Designing an antibody against a Streptomyces PadR domain protein

The target is a transcription regulator PadR N-terminal domain-containing protein from Streptomyces.

Target sequence: MRLTTPTRTVLLTLLEDPSRAHYGLEICEKTGLFSGTVYPVLARLEKYGWLESAWETTQEPDDGGAGLARPRRHYYRFTATGAAEARAELARRAQRGCGPWYVPEGGT

Starting antibody Fv, with the heavy chain (HC) and light chain (LC) each numbered sequentially: VH: QVQLLESGAELARPGASVKLSCKASGYTFTNYYMQWVRQRPGQGLEWIGAIGPLIGLTRYSQKFKGKATLTADTSSSTASMQLSSLASEDSAVYYCARKSGAFDYWGQGTSVTVSS VL: DIQMTQSPSSLSASLGGKVTITCKANQDILDDLAWYQHKPGKGPRLLIYYADRLGSGISSRFSGSGSGRDYSFSISNLEPEDAATYYCLQTFSYPRTFGGGTKLEIK

All structures and effects described here come from a structure prediction model rather than from measurement, and real binding may differ.

Round 1 combined HC L54V + HC R59K + LC Y50W, and the variant was predicted to bind worse than the starting sequence. HC Leu54, in CDR-H2, had rested against the target's helical Arg87 and Leu90; the shorter valine kept Arg87 but exchanged Leu90 for Ala91. HC position 59 made only glancing contact as either arginine or lysine. In CDR-L2, tryptophan still lay against target Arg20 but lost the hydrogen bond that LC Tyr50 had made to it. New contacts elsewhere, including a salt bridge from LC Asp31 to target Arg70, did not make up the difference. No one mutation could be blamed, and the starting sequence remained the parent.

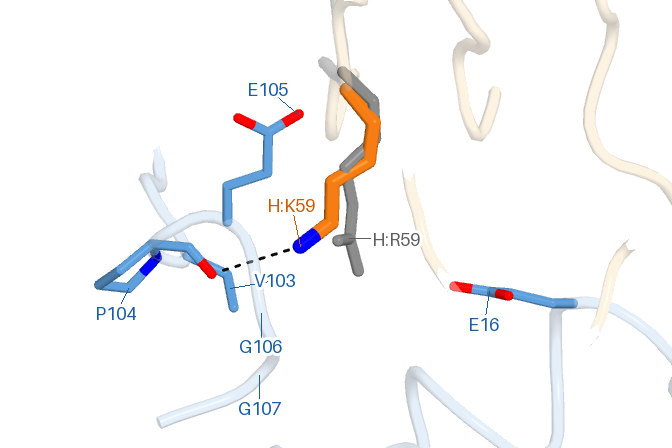
HC R59K near target Glu16 and Val103 to Gly107, with the old side chain in gray, the new one in orange and target residues in blue. Each close-up shows one of several predicted models, with close polar atoms joined by dashes; the text follows the consensus of the predictions, so the two can differ.

Round 2 tested HC Y33L, which the calculation strongly disfavored. HC Tyr33, in CDR-H1, had lain against the target's helical Glu16. With leucine there, the model could not place the antibody reliably. Leucine is shorter and has neither a flat ring nor a hydroxyl, so it was probably a poor substitute beside this polar residue.

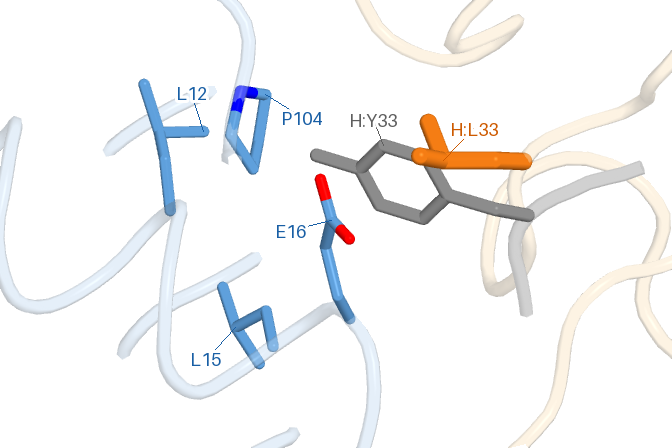
HC Y33L with target Leu12, Leu15, Glu16 and Pro104.

In round 3, HC N31G made the modelled interaction much weaker. HC Asn31, also in CDR-H1, had leaned on target Arg87 and hydrogen bonded to it through both side chain and backbone. The variant gave no dependable complex. Glycine removes the amide and makes a loop more flexible, and either effect could have loosened the hold on the arginine.

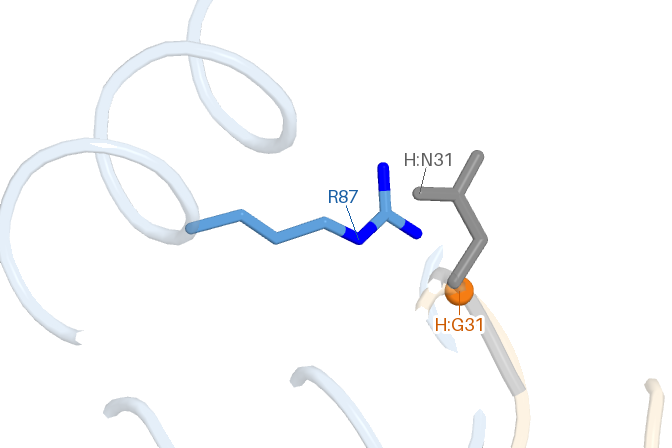
HC N31G with target Arg87.

HC I55Y, in round 4, was predicted to destabilize the complex severely. HC Ile55, in CDR-H2, had fitted against target Leu12 and Ala94, nonpolar residues on separate helical stretches. The tyrosine variant had no trustworthy binding position. A long ring with a polar tip may simply have been too large for a site that accommodated a compact aliphatic group.

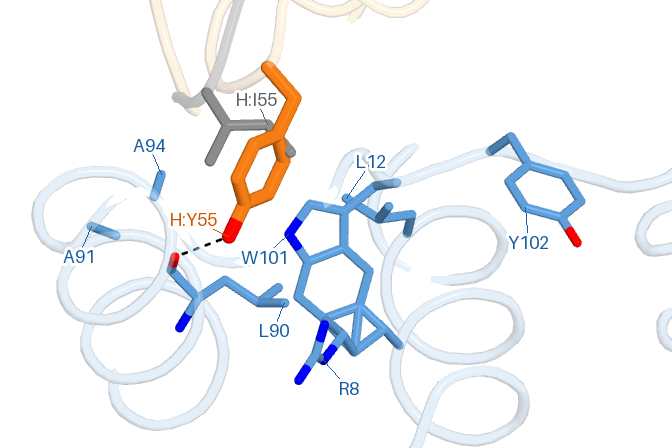
HC I55Y among target Leu12, Leu90, Ala94 and Trp101.

Round 5 introduced LC D32S, and predicted binding was far worse. LC Asp32, in CDR-L1, had formed a salt bridge with the target's helical Lys30. Serine is neutral and shorter, and the model no longer settled on an arrangement of the two proteins. This suggested that the negative charge helped anchor the light chain.

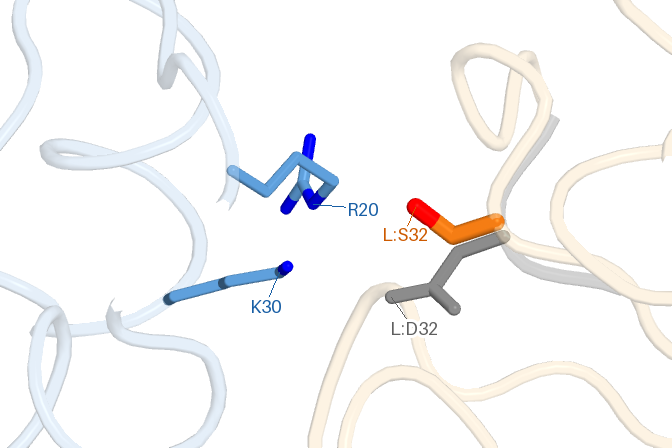
LC D32S with target Arg20 and Lys30.

Round 6 paired HC N31T + LC Y50L, and the calculation disfavored the pair. The mutations replaced the amide that had bonded to target Arg87 and the phenol that had bonded to and rested on Arg20, in a target loop. Threonine has less reach than asparagine, and leucine's side chain cannot hydrogen bond. The resulting model was too uncertain to show which loss mattered, and the parent sequence was still the original.

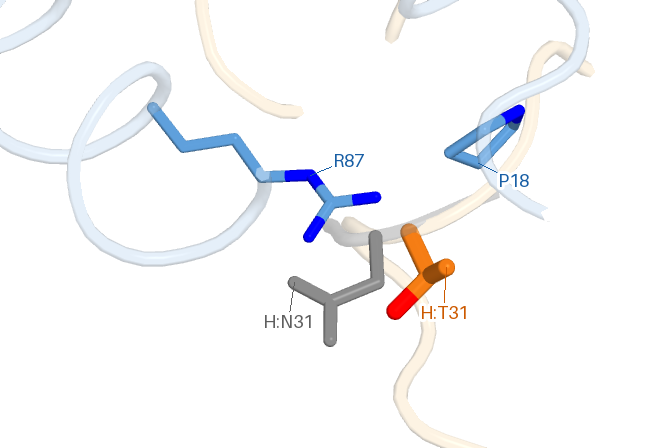
HC N31T with target Pro18 and Arg87.

With HC I55V + HC G101S in round 7, the modelled interaction got stronger. Although smaller than isoleucine, HC Val55 kept target Leu12 and Ala94 and also reached Leu90 and Trp101, perhaps by settling further into this hydrophobic patch. In CDR-H3, HC Gly101 had bonded to the target's loop residue Asp17 through its backbone. Serine made the hydrogen bond through its side chain, a hydroxyl being a good donor to a carboxylate. The credit could not be divided, and both mutations entered the parent sequence.

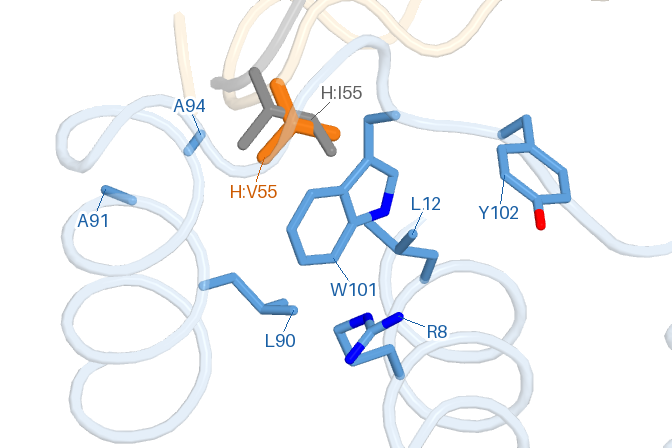
HC I55V among target Leu12, Leu90, Ala94 and Trp101.

Round 8 made the single mutation HC K99R, which was predicted to bind better. HC Lys99, in CDR-H3, had formed a salt bridge with target Asp17 in the starting design, but in the current parent it only grazed Glu16 and Asp17. Arginine restored that bridge, plausibly through its longer reach and broad guanidinium group. The antibody also shifted on the target, and HC Ser101 lost its bond to Asp17, so the gain may not have been purely local. HC K99R was carried forward.

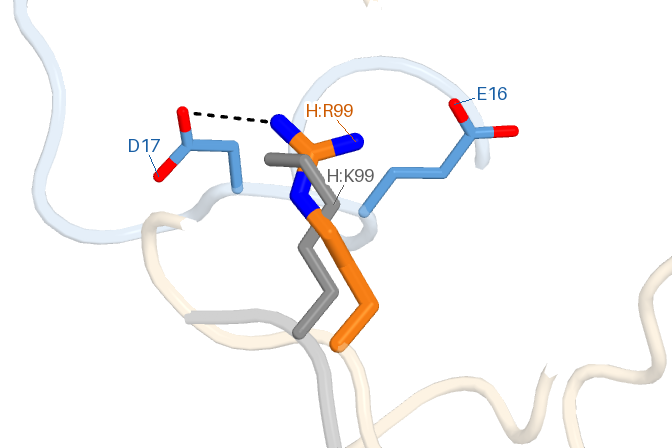
HC K99R with target Glu16 and Asp17.

Round 9 was the reversion HC V55I, and it was strongly disfavored by the calculation. Isoleucine retained target Leu12 and Ala94 but gave up the contact with Leu90. Farther away, HC Arg99 came close to the like charge of target Arg20, and LC Leu30 lost a backbone hydrogen bond to that same residue. In this background, an extra methyl group apparently nudged the whole antibody into a less comfortable position. Valine stayed in the parent sequence.

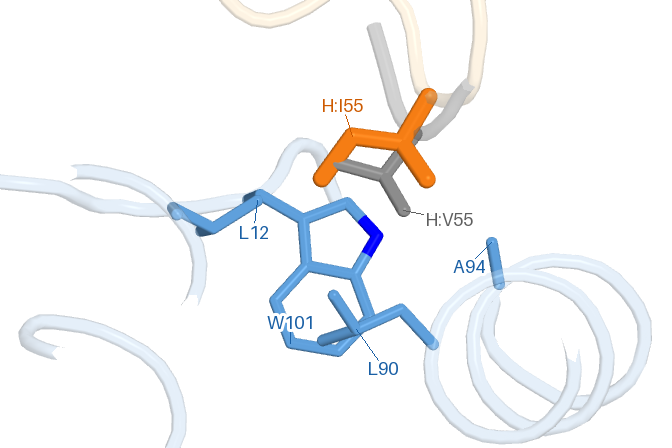
HC V55I with target Leu12, Leu90, Ala94 and Trp101.

HC L54M followed in round 10 and was predicted to bind much worse. The leucine had lain against target Arg87 and Leu90, whereas with methionine no reliable complex emerged. Both are hydrophobic, so shape was the likelier issue: a flexible, unbranched chain may not have reproduced leucine's fit against the helix.

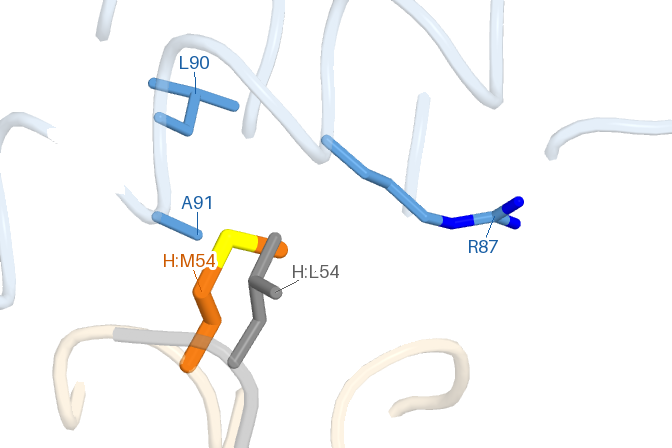
HC L54M with target Arg87, Leu90 and Ala91.

Round 11 applied LC L30Q + LC F92Y + LC Y94W, and the modelled interaction weakened sharply. LC Leu30, in CDR-L1, had touched target Glu26 and bonded through its backbone to Arg20; glutamine merely brushed Arg20 and Arg73. In CDR-L3, LC Phe92 had covered the helical face formed by Glu26, Glu29 and Lys30, while tyrosine kept only Glu26. Tryptophan at LC position 94 stayed against target Glu16 but lost the tyrosine's hydrogen bond. Every site gave something up, so the cost could not be traced to one of them.

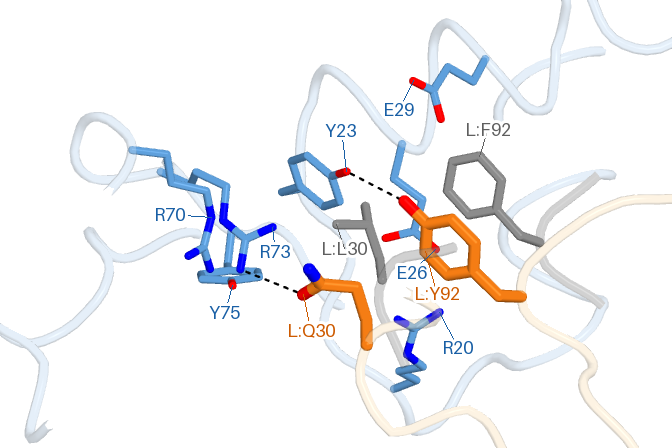
LC F92Y and LC L30Q with target Arg20, Glu26, Glu29 and Arg73.

In round 12, HC T58D + HC R99T was predicted to destabilize the complex greatly. HC Thr58, in CDR-H2, had hardly met target Val103, whereas HC Arg99 had supplied a salt bridge to Asp17. The model could not position this variant with confidence. Losing the arginine was the more obvious suspect, but the pair also added a negative charge, and the two effects were not separated.

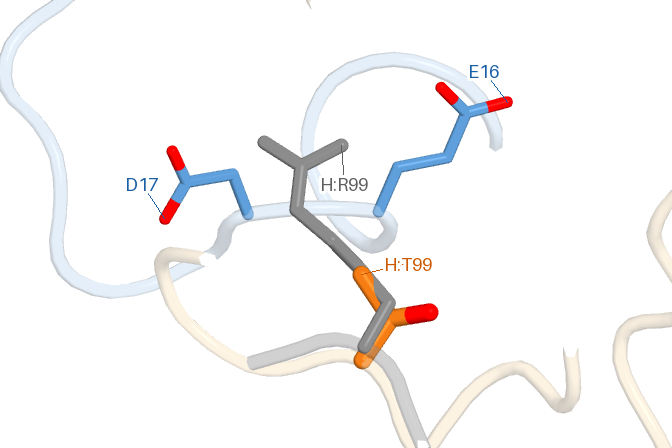
HC R99T laid onto the parent's pose, with target Glu16 and Asp17.

Round 13 tried LC L30I + LC D32E, which left predicted binding essentially unchanged. Isoleucine lost the leucine's contacts with target Arg20 and Glu26 and only skimmed Arg73. Glutamate preserved the salt bridges that LC Asp32 made in this parent, to both Arg20 and Lys30. It remained near the like charge of target Glu26 but was clear of Asp17. Set beside the serine of round 5, this suggested that charge mattered more than exact length at LC position 32. Neither mutation was adopted.

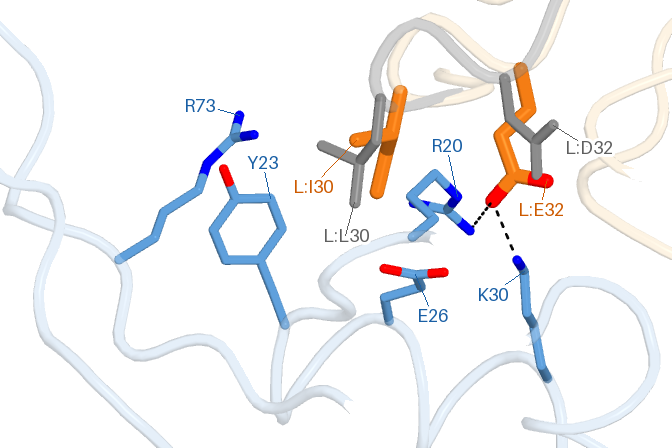
LC D32E and LC L30I with target Arg20, Glu26, Lys30 and Arg73.

Round 14 tested HC R99V alone, and predicted binding became far worse. A short, nonpolar side chain could not replace the salt bridge to target Asp17, and the placement of the antibody became uncertain. Together with lysine, arginine and threonine, this pointed to a preference for a long, positively charged residue facing the acidic Glu16 and Asp17.

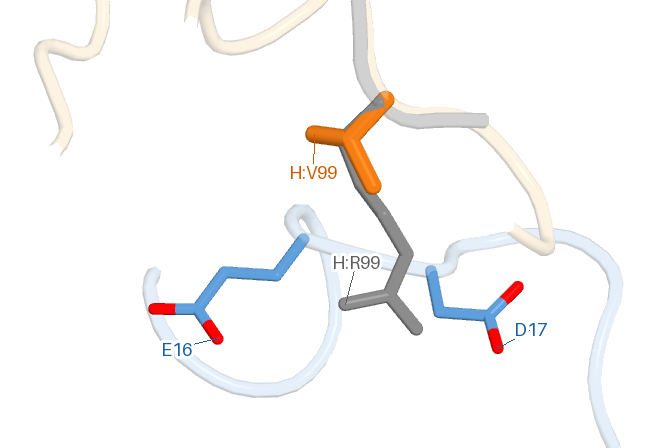
HC R99V laid onto the parent's pose, with target Glu16 and Asp17.

The calculation heavily disfavored HC Y33I in round 15. In this parent, HC Tyr33 both lay against target Glu16 and hydrogen bonded to the backbone of Leu12. Isoleucine kept only the Glu16 contact. HC Leu57 also came away from Leu12, LC Leu30 lost its bond to Arg20, and HC Arg99 approached the positive charge of target Lys30, although HC Ser101 regained Asp17. As with leucine earlier, an aliphatic group seemed unable to hold the interface as tyrosine did.

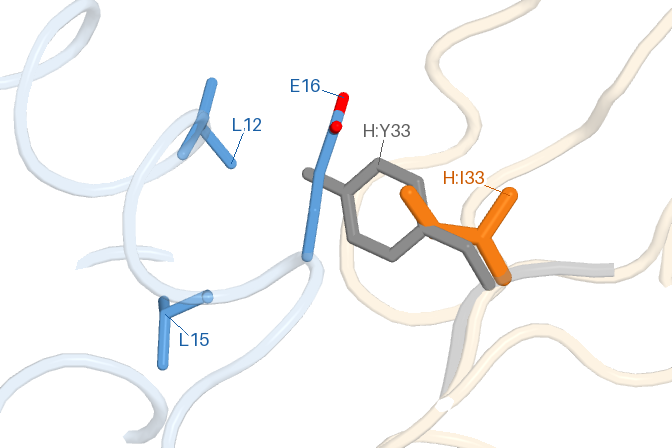
HC Y33I with target Leu12, Leu15 and Glu16.

Round 16 brought together HC G52F + HC V55I + HC S100A, a combination predicted to stabilize the complex. HC Gly52, in CDR-H2, had made no consistent contact, but phenylalanine reached the target's helical Leu12 and Leu15. HC Ile55 kept all of valine's partners, Leu12, Leu90 and Ala94, and HC position 100 stayed at the margin of Glu16 and Asp17. Elsewhere, HC Tyr33 gained Leu15, HC Leu54 traded Leu90 for Ala91, and HC Ser101 bonded to Asp17 again, while the HC Arg99 salt bridge and the LC Leu30 bond to Arg20 disappeared.

The added hydrophobic coverage from phenylalanine was a plausible source of the gain, though it was not tested alone. HC V55I had been very costly in round 9, so its effect apparently depended on its neighbors. All three mutations joined the parent sequence.

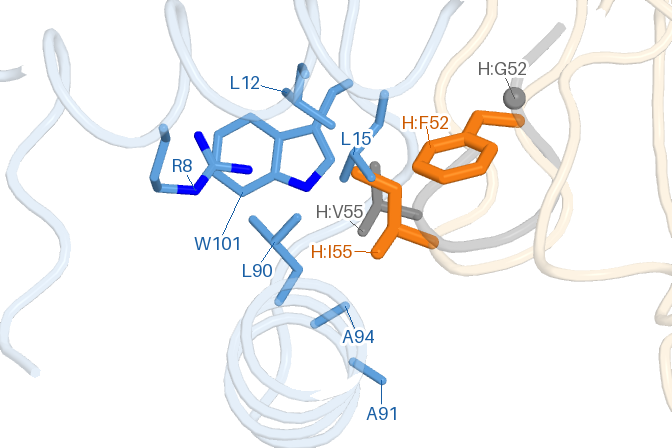
HC V55I and HC G52F with target Leu12, Leu15, Leu90 and Ala94.

Round 17 used HC Y33K + HC T58A + HC R59L, and the modelled interaction became far weaker. HC Thr58 and HC Arg59 had no lasting target contacts, while HC Tyr33 had bonded to the Leu12 backbone and rested on Leu15 and Glu16. No credible complex was obtained. Lysine might have seemed a natural partner for Glu16, but losing the tyrosine was the likeliest cause, in keeping with the earlier substitutions there.

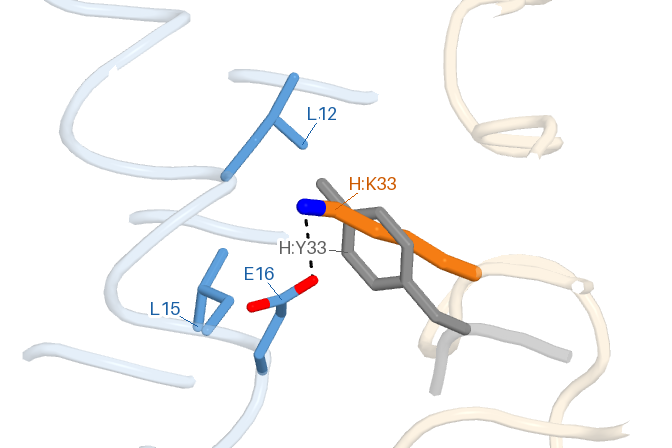
HC Y33K with target Leu12, Leu15 and Glu16.

In round 18, HC S101H made no appreciable difference to predicted binding. Histidine lost the serine's hydrogen bond to target Asp17 and made only faint contact with it. Meanwhile, salt bridges returned between HC Arg99 and Asp17 and between LC Asp32 and Arg20, and LC Tyr50 lost its bond to Arg20. These exchanges around the target loop apparently balanced, and the parent sequence kept serine.

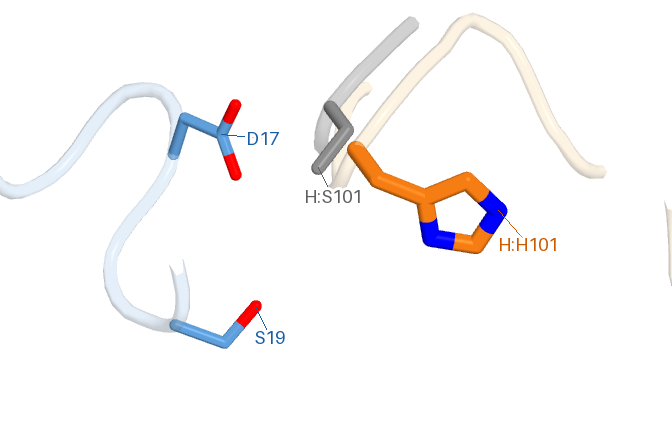
HC S101H with target Asp17 and Ser19.

The best design was therefore that of round 16, predicted with a confident interface to bind far better than the start. It carried HC G52F + HC K99R + HC S100A + HC G101S, with HC position 55 back at isoleucine and the light chain unchanged.

Final sequence: VH: QVQLLESGAELARPGASVKLSCKASGYTFTNYYMQWVRQRPGQGLEWIGAIFPLIGLTRYSQKFKGKATLTADTSSSTASMQLSSLASEDSAVYYCARRASAFDYWGQGTSVTVSS VL: DIQMTQSPSSLSASLGGKVTITCKANQDILDDLAWYQHKPGKGPRLLIYYADRLGSGISSRFSGSGSGRDYSFSISNLEPEDAATYYCLQTFSYPRTFGGGTKLEIK

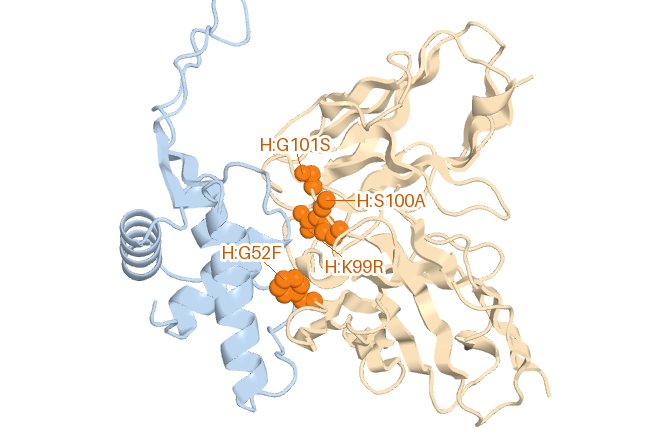
The final complex, with the target in pale blue, the antibody in pale orange and side chains that differ from the start as orange spheres.

The predictions favored close hydrophobic coverage of target Leu12, Leu15, Leu90, Ala91 and Ala94. This came from HC Phe52, Leu54 and Leu57, together with valine or isoleucine at HC position 55, depending on the surrounding sequence. They also favored HC Tyr33, which spanned Leu12, Leu15 and Glu16, and HC Asn31 beside target Arg87.

On the charged part of the site, the favored design met target Glu16 with LC Tyr94 and LC Arg96, Asp17 with HC Ser101, and both Asp17 and Arg20 with LC Tyr50. An acidic residue at LC position 32 suited target Lys30, and LC Phe92 covered Glu29 and Lys30. Arginine was preferred at HC position 99, even though its salt bridge came and went. The calculations argued against replacing HC Tyr33 or HC Asn31, putting tyrosine at HC position 55 or methionine at HC position 54, and removing the charge from HC position 99 or LC position 32.